Designing a minibinder against a Halobacteriovorax transcobalamin-like protein

The surface covered by this binder is made mostly of beta strands, with neighboring loops and a little helix. It belongs to a transcobalamin-like C-terminal domain-containing protein from an unclassified Halobacteriovorax, and the sequence shown may be a single domain of it. All structures and binding outcomes here are predictions, with no measured affinities behind them.

Target sequence: MYKFALLALISTFNLAATFEFVGPCERAALFETQMQLDNGATVGSATIKLLNTYQIPHKGTQRGMNSIFDTPTGIDAMEVLSDTQMNAHGWCYSVNGLSPEVYPNEVELKDNDHVMWWFGYAHYDSGKWITQCEPTWKRAPAQFCN

Starting sequence of the 72-residue helical minibinder: MSESEIERRTLQIQAAAGAYLLFGGVSPPQANRLLRIAEEAAEGLESGELTEEQFQRLSRELEEVEREIFEE

Predicted structure:
């Protein structure tokens, strides 16, 4: 009786998710780790806990990240293309390759989920957002790289 | 400051306010202020009657929200 219970506990214990953070300059992650999940963990709550645990600089909340790893914010995170066009940069996320259109604090994590955060951009043209969450590393702009 | 430069800088304010909303790292009261800033910038740009005073007010309001977002 005891021996079977002990084996069952060991064999079923794997409550963790993988986190990958991709910066502006290359596809290779700035940081990648596996993290144990608290009860009811979300993308937002687990990310903030992870960043605090590893003392990774960040500016944001469980609702989204404007900066991770000291990336620029606000006007400094804008890539001016012309008088009317800009790329605005910030951090985007996906879970298992899918990007939900909700805040990260509204997405519960499951065992073996893969969370990817990347420094992305939204293309702005004359008052309209044309695209969003495009991967900045595919362009590796000198403004953020070097 | 020229009229075209005021328009260009006001467009940048609208875009910056919108970017904070898109990436979602702000509180609901901050989001409401950013929405108002973006709306007022858009209205000024559409009217064609943007003044330097209106631009400077929007610039200050954006700076205040940014300070709250990134300061303790």
């Amino acid at each position: 009786m005891y021996k079977f219970a002990l084996l069952a506990l060991i064999s079923t214990f794997n409550l963790a998710a993988t986190f990958e953070f991709v910066g502006p300059c290359e596809r290779a992650a700035l940081f990648e780790t596996q993290m144990q999940l608290d009860n009811g963990a979300t993308v937002g709550s687990a990310t903030i806990k992870l960043l605090n645990t590893y003392q990774i600089p960040h500016k944001g909340t469980q609702r989204g990240m404007n900066s991770i790893f000291d990336t620029p914010t606000g006007i400094d995170a804008m890539e001016v293309l012309s008088d009317t066009q800009m790329n605005a940069h910030g951090w985007c996320y996906s879970v298992n390759g899918l990007s939900p259109e909700v805040y990260p604090n509204e997405v519960e994590l499951k065992d073996n989920d893969h969370v990817m955060w990347w420094f992305g951009y939204a293309h702005y043209d004359s008052g309209k957002w044309i695209t969003q969450c495009e991967p900045t590393w595919k362009r590796a702009p000198a403004q953020f790289c070097n | 400051m020229s009229e075209s430069e005021i328009e260009r800088r006001t467009l940048q304010i609208q875009a910056a306010a919108g970017a904070y909303l898109l990436f979602g790292g702000v509180s609901p009261p901050q989001a409401n202020r950013l929405l108002r800033i973006a709306e007022e910038a858009a209205e000024g740009l559409e009217s064609g009657e943007l003044t330097e005073e209106q631009f400077q007010r929007l610039s200050r309001e954006l700076e205040e929200v940014e300070r709250e977002i990134f300061e303790e």

Each candidate edits the binder and is compared with the parent sequence, meaning the best design so far.

What happens when serine 4 is changed to arginine?

Result: Predicted binding is about the same. Ser4, in the binder's first helix, has no lasting contact with the target, whereas arginine forms a salt bridge with target Asp83. Water may compete too well for these charges for the pairing to pay off.

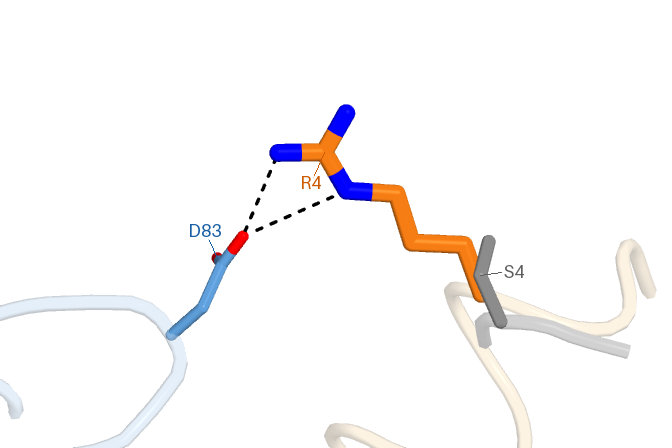
Serine 4 to arginine beside target Asp83, with the old side chain gray, the new one orange and the target's residues blue. Dashes in these pictures mark polar contacts in a single prediction; some don't hold up in repeat predictions, and the text doesn't count them.

How does arginine 8 to serine fare?

Result: The edit is computed to be neutral. The first helix gives up a glancing contact with target Asp83, while binder Gln12 comes to rest against target Val80. That contact with Asp83 appears dispensable.

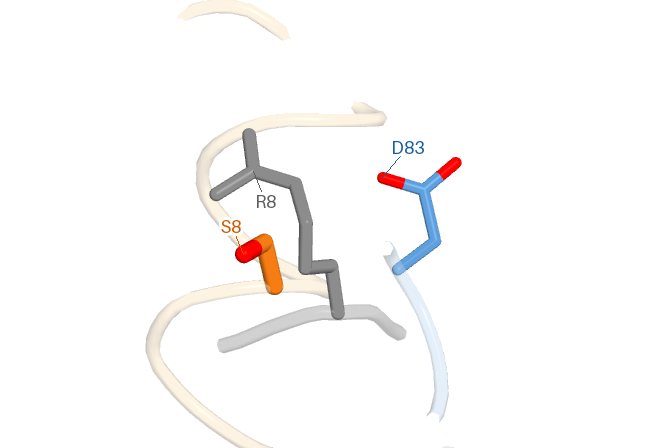
Arginine 8 to serine, shown with target Asp83.

What does alanine 16 to aspartate do?

Result: It is predicted to impair binding severely. Ala16, in the first helix, lightly touches target Ile75 and Met78, and with aspartate the binder cannot be placed reliably. Burying a charge beside these nonpolar side chains is probably costly.

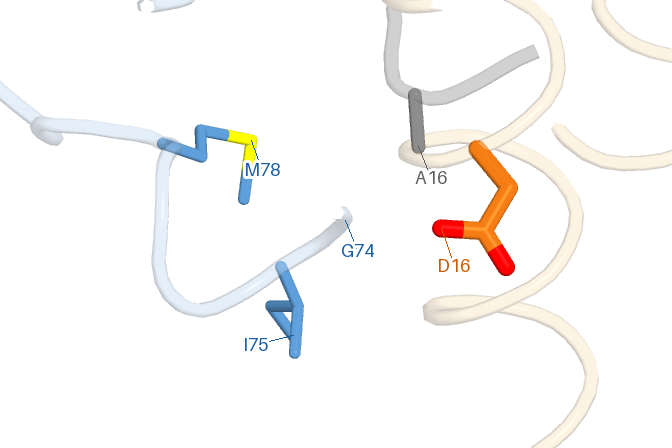
Alanine 16 to aspartate, with target Gly74, Ile75 and Met78.

Does changing proline 28 to methionine matter?

Result: Expected binding hardly changes. Pro28, in the second helix, grazes target Arg63, and methionine finds no steady partner. Elsewhere, binder Gln14 settles against target Tyr124 and binder Leu62 against target Ile75, without a net benefit.

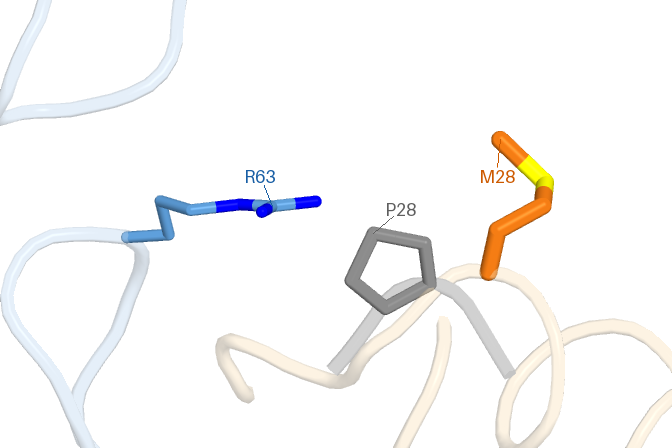
Proline 28 to methionine, near target Arg63.

What follows from glutamate 66 to methionine?

Result: This candidate is expected to be a weaker binder. At this third-helix position both side chains only brush target Gly74, so the contacts do not explain the loss.

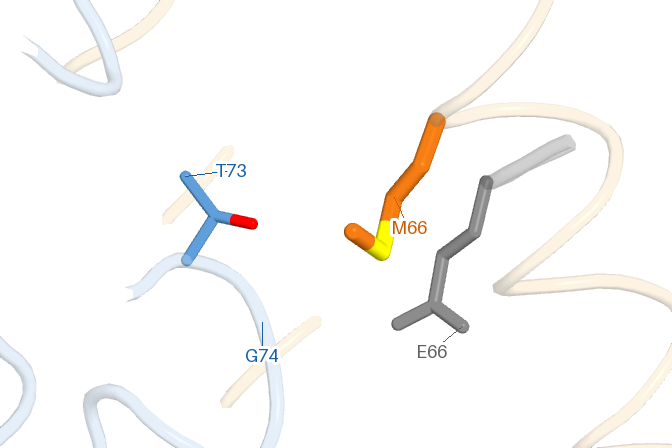
Glutamate 66 to methionine, with target Thr73 and Gly74.

What is the effect of phenylalanine 23 to histidine?

Result: The edit is computed to be strongly unfavorable. Phe23, at the end of the first helix, lies against target Ala88, His89, Gly90 and Cys92. Histidine yields no dependable bound structure, suggesting that a smaller, more polar ring is a poor substitute on this strand surface.

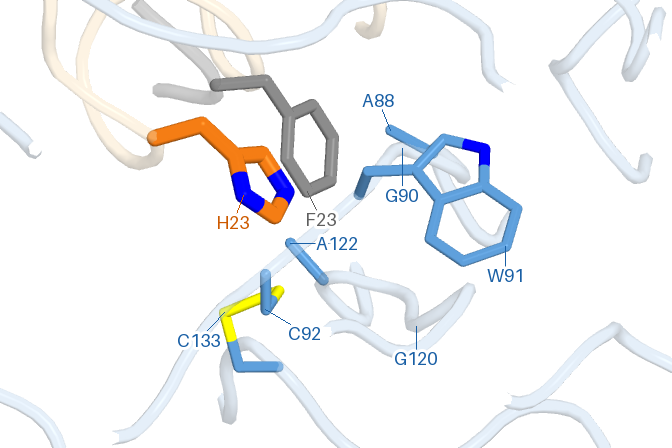
Phenylalanine 23 to histidine, among target residues including Ala88, Gly90, Trp91 and Cys92.

How does the binder respond to alanine 19 to tyrosine?

Result: The edit is predicted to impair binding. Ala19, in the first helix, skims target Ala88 and Trp129. Tyrosine hydrogen-bonds to target Asn66 and also presses against Gly74, Met78, Ala88 and His89, but binder Tyr20 loses its hydrogen bond to the backbone of target Gly74. The large ring may gain its contacts by disturbing its neighbor's fit.

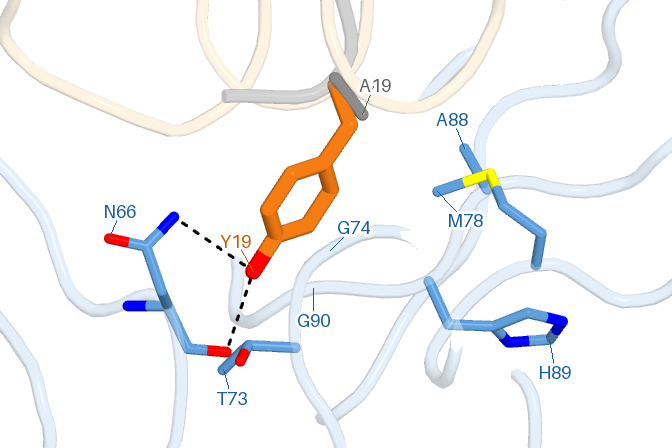
Alanine 19 to tyrosine, with target residues including Asn66, Gly74, Met78 and Ala88.

What about alanine 15 to lysine?

Result: A much weaker binder is expected. Ala15, in the first helix, nestles against target Met78, Met86 and Tyr124, and lysine leaves the binding arrangement uncertain. A long, charged side chain likely fits poorly in this hydrophobic space.

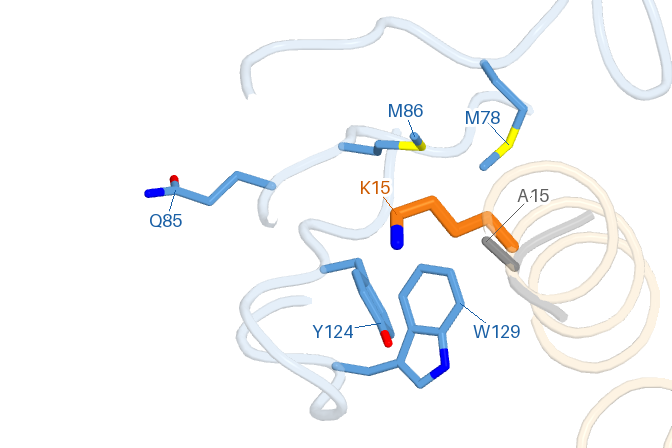
Alanine 15 to lysine, with target residues including Met78, Met86 and Tyr124.

How does tyrosine 20 to leucine compare with the parent sequence?

Result: It is computed to be unfavorable. Tyr20, in the first helix, rests on target Gly74 and hydrogen-bonds to its backbone. Leucine makes only faint contact with target Asn66, probably because it lacks both the reach and the hydroxyl group of tyrosine.

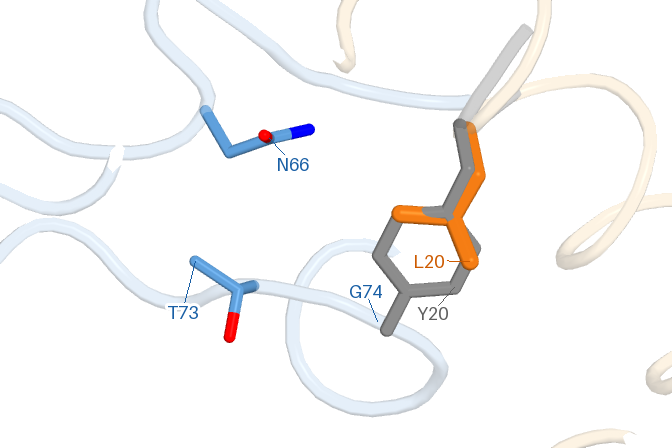
Tyrosine 20 to leucine, with target Asn66, Thr73 and Gly74.

What comes of changing leucine 22 to glutamate?

Result: Binding is predicted to be impaired. Leu22, late in the first helix, leans on target Trp129, whereas glutamate lies against target Gln132. Binder Gln12 and Ala16 gain contacts with target Val80 and Gly74, respectively, but these apparently do not make up for the lost nonpolar contact with the tryptophan.

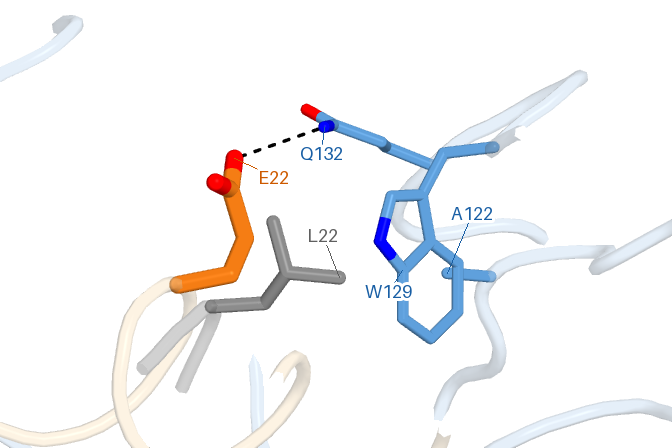
Leucine 22 to glutamate, with target Ala122, Trp129 and Gln132.

What does glycine 25 to glutamine bring about?

Result: This edit is computed to be highly unfavorable. Gly25, in the loop after the first helix, passes close to target Gly60, Thr61, Arg63, Gly64 and Asn66. No convincing complex emerges with glutamine. The loop may lack room for a side chain or need backbone angles that suit glycine. The starting design remains the parent sequence.

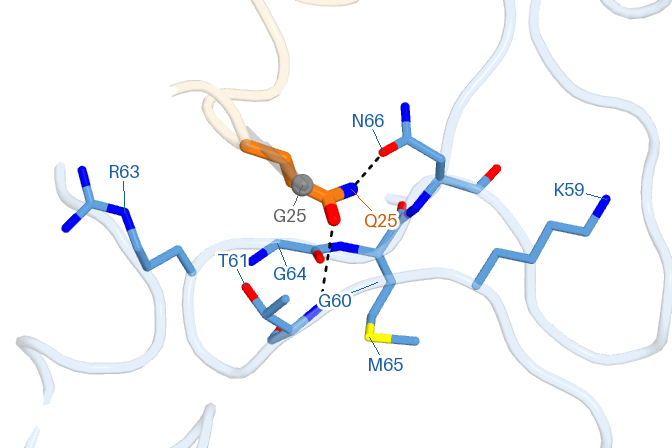
Glycine 25 to glutamine, with target residues including Gly60, Thr61, Arg63, Gly64 and Asn66.

What if isoleucine 13 to leucine, alanine 15 to glycine and glycine 18 to tyrosine are made together?

Result: The combination is predicted to improve binding, and it becomes the parent sequence. All three edits lie in the first helix. Leu13 just reaches target Ile75, where isoleucine had no stable contact. Gly15 trades alanine's snug fit for light contact with target Met78, Met86, Ala88 and Trp129. Tyr18 lies against target Trp129, which glycine only grazed.

Binder Gln12 also gains contact with target Ile75 and Val80, and binder Gln14 with target Tyr124. Meanwhile binder Leu22 eases off target Trp129, and binder Phe23 off target Ala88. The aromatic pairing at Tyr18 is a plausible contributor, but no edit can be credited separately.

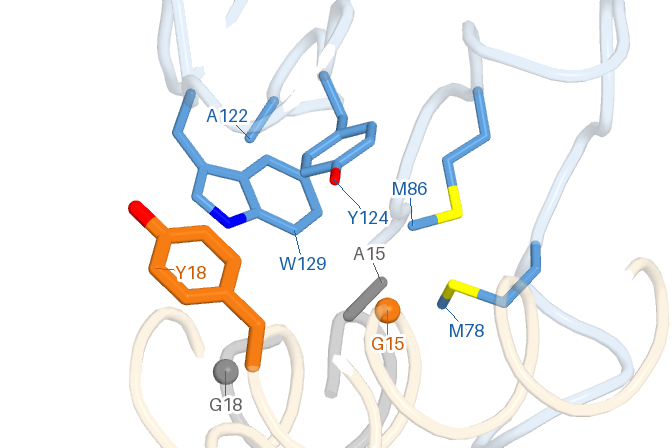
Alanine 15 to glycine and glycine 18 to tyrosine, with target Met78, Met86, Ala122, Tyr124 and Trp129.

How does glutamate 7 to arginine fare?

Result: The candidate is expected to be a stronger binder and is the new parent sequence. Glu7, in the first helix, has no regular partner on the target, while arginine brushes target Asp83. Replacing a negative charge with a positive one near that aspartate may relieve repulsion, since so light a contact explains little alone.

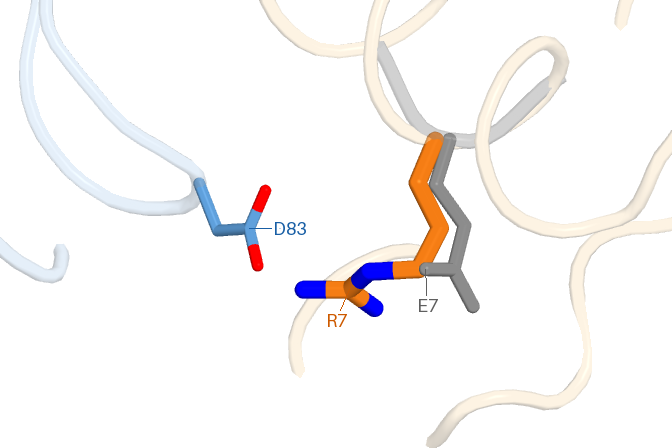
Glutamate 7 to arginine, beside target Asp83.

What is the effect of phenylalanine 70 to leucine?

Result: Predicted binding is essentially unchanged, so the parent sequence stays. Phe70, in the third helix, meets target Lys59, Asn66 and Thr73. Leucine keeps the contacts with Lys59 and Asn66, so a smaller hydrophobic side chain seems sufficient.

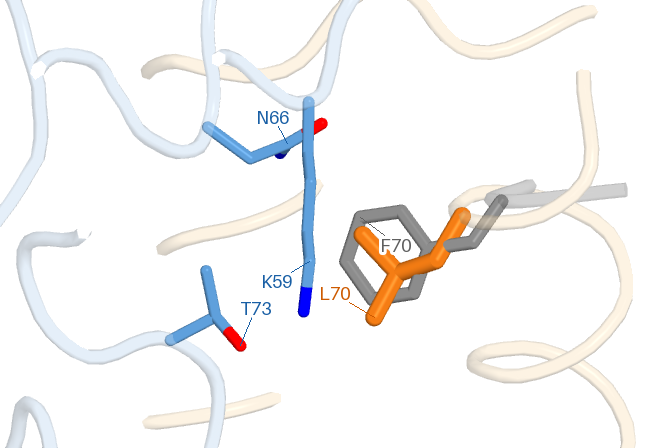
Phenylalanine 70 to leucine, with target Lys59, Asn66 and Thr73.

What happens with alanine 16 to arginine?

Result: The edit is computed to be unfavorable. In this parent sequence, Ala16 sits against target Gly74 and Ile75, while arginine lies along Ile75 and Met78. Binder Leu22 and Phe23 regain target Trp129 and Ala88, but binder Arg8, Leu11 and Gln12 lose target Val80, Met86 and Ile75, respectively. The bulky side chain may shift the helix. Together with the aspartate candidate, this suggests that position 16 suits a small, uncharged residue.

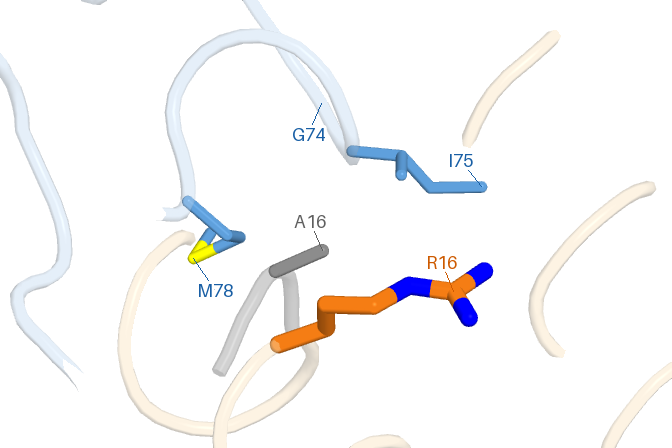
Alanine 16 to arginine, with target Gly74, Ile75 and Met78.

What does glutamine 12 to phenylalanine do?

Result: It is predicted to impair binding greatly. Gln12, in the first helix, spans target Ile75, Met78 and Val80, and phenylalanine retains only Val80. Binder Arg8 loses target Val80 and binder Ala16 loses target Ile75, although binder Gly25 gains a backbone hydrogen bond with target Gly64. Hydrophobic as this patch is, a rigid ring seems to follow its shape less well than flexible glutamine.

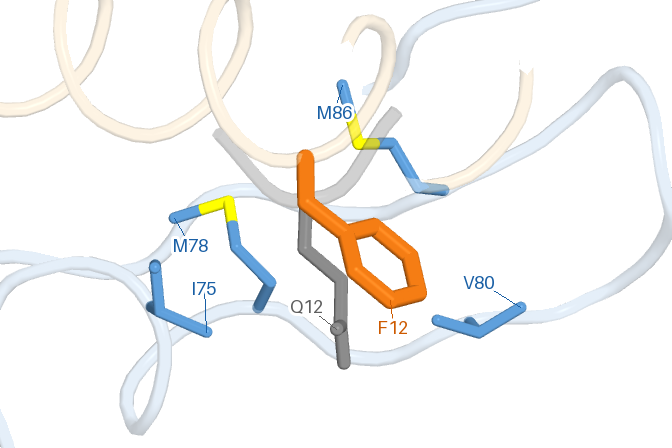
Glutamine 12 to phenylalanine, with target Ile75, Met78, Val80 and Met86.

What about phenylalanine 23 to leucine?

Result: This candidate is expected to be a far weaker binder. Phe23 now contacts target His89, Gly90, Cys92 and Tyr121, and its backbone hydrogen-bonds to that of target Met65. Leucine keeps only Gly90, and binder Leu22 loses contact with target Gln132. Given the histidine result, the site appears to need both the size and the nonpolar face of the phenyl ring.

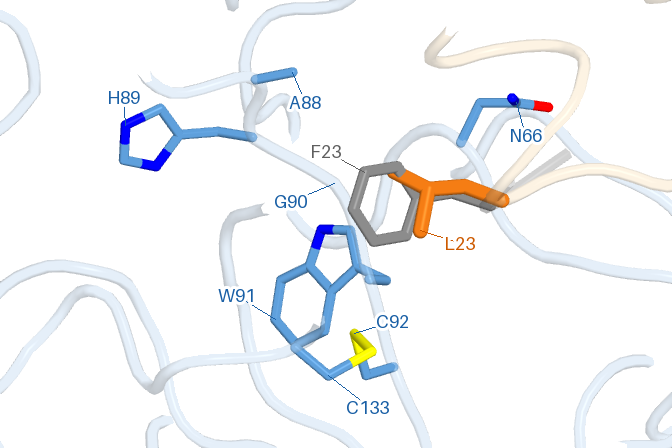
Phenylalanine 23 to leucine, among target residues including His89, Gly90 and Cys92.

Does changing leucine 62 to phenylalanine matter?

Result: The edit is computed to be favorable and is carried forward. Neither side chain at this third-helix position touches the target consistently. Elsewhere, binder Leu13 settles onto target Ile75, the backbone of binder Ala19 hydrogen-bonds to target Asn66, and binder Tyr20 hydrogen-bonds to target Thr73. Binder Gln12 and Gln14 lose their close fit with target Ile75 and Tyr124, respectively. The effect is presumably indirect, perhaps through a change in how the binder's helices sit together.

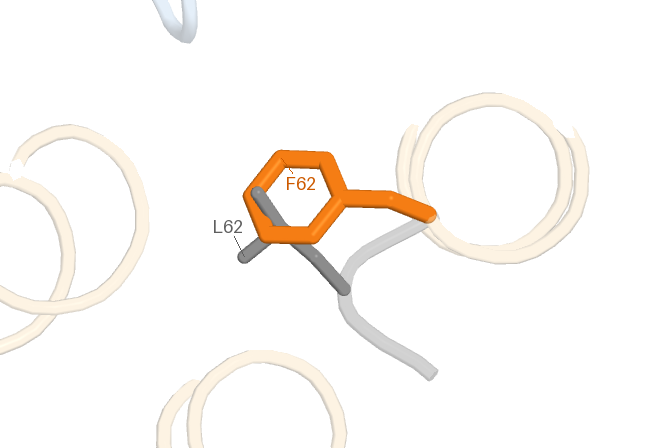
Leucine 62 to phenylalanine, with no target residue near enough to be drawn.

That candidate is the best overall and is expected to be a much stronger binder than the starting design. It carries glutamate 7 to arginine, isoleucine 13 to leucine, alanine 15 to glycine, glycine 18 to tyrosine and leucine 62 to phenylalanine.

Final sequence: MSESEIRRRTLQLQGAAYAYLLFGGVSPPQANRLLRIAEEAAEGLESGELTEEQFQRLSREFEEVEREIFEE

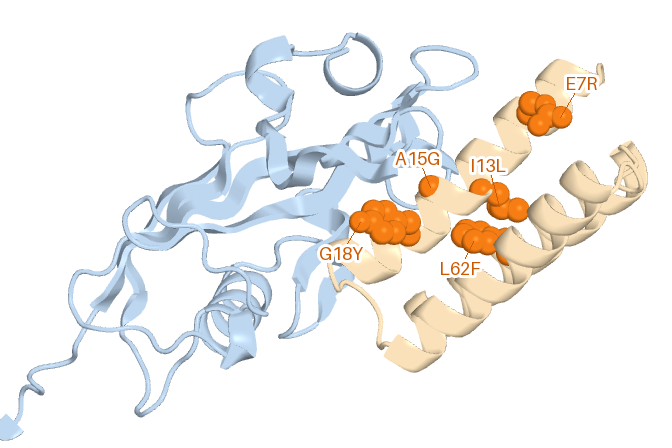
The whole final complex, with the target pale blue, the binder pale orange and the side chains that differ from the start as orange spheres.

What does this target want from a binder?

The predictions favor an interface carried by the binder's first helix and the loop after it. They favor phenylalanine at position 23 against target His89, Gly90, Cys92 and Tyr121, tyrosine at 20 for hydrogen bonds to target Thr73 and Gly74, and glutamine at 12 across target Met78 and Val80. The binder's loop, from Gly24 to Val26, hydrogen-bonds through its backbone to target Thr61, Arg63, Gly64 and Asn66. Binder Leu11 covers target Met86 and Tyr124, while binder Leu13 and Tyr18, favored as a set with Gly15, cover target Ile75 and Trp129. Outside the main contacts, arginine at 7 and phenylalanine at 62 are predicted to help.

The predictions also favor keeping binder positions 15, 16, 19 and 25 small. They argue against a charge at 15 or 16, glutamate at 22, methionine at 66, a bulky ring at 12 or 19, and smaller replacements for Tyr20 or Phe23.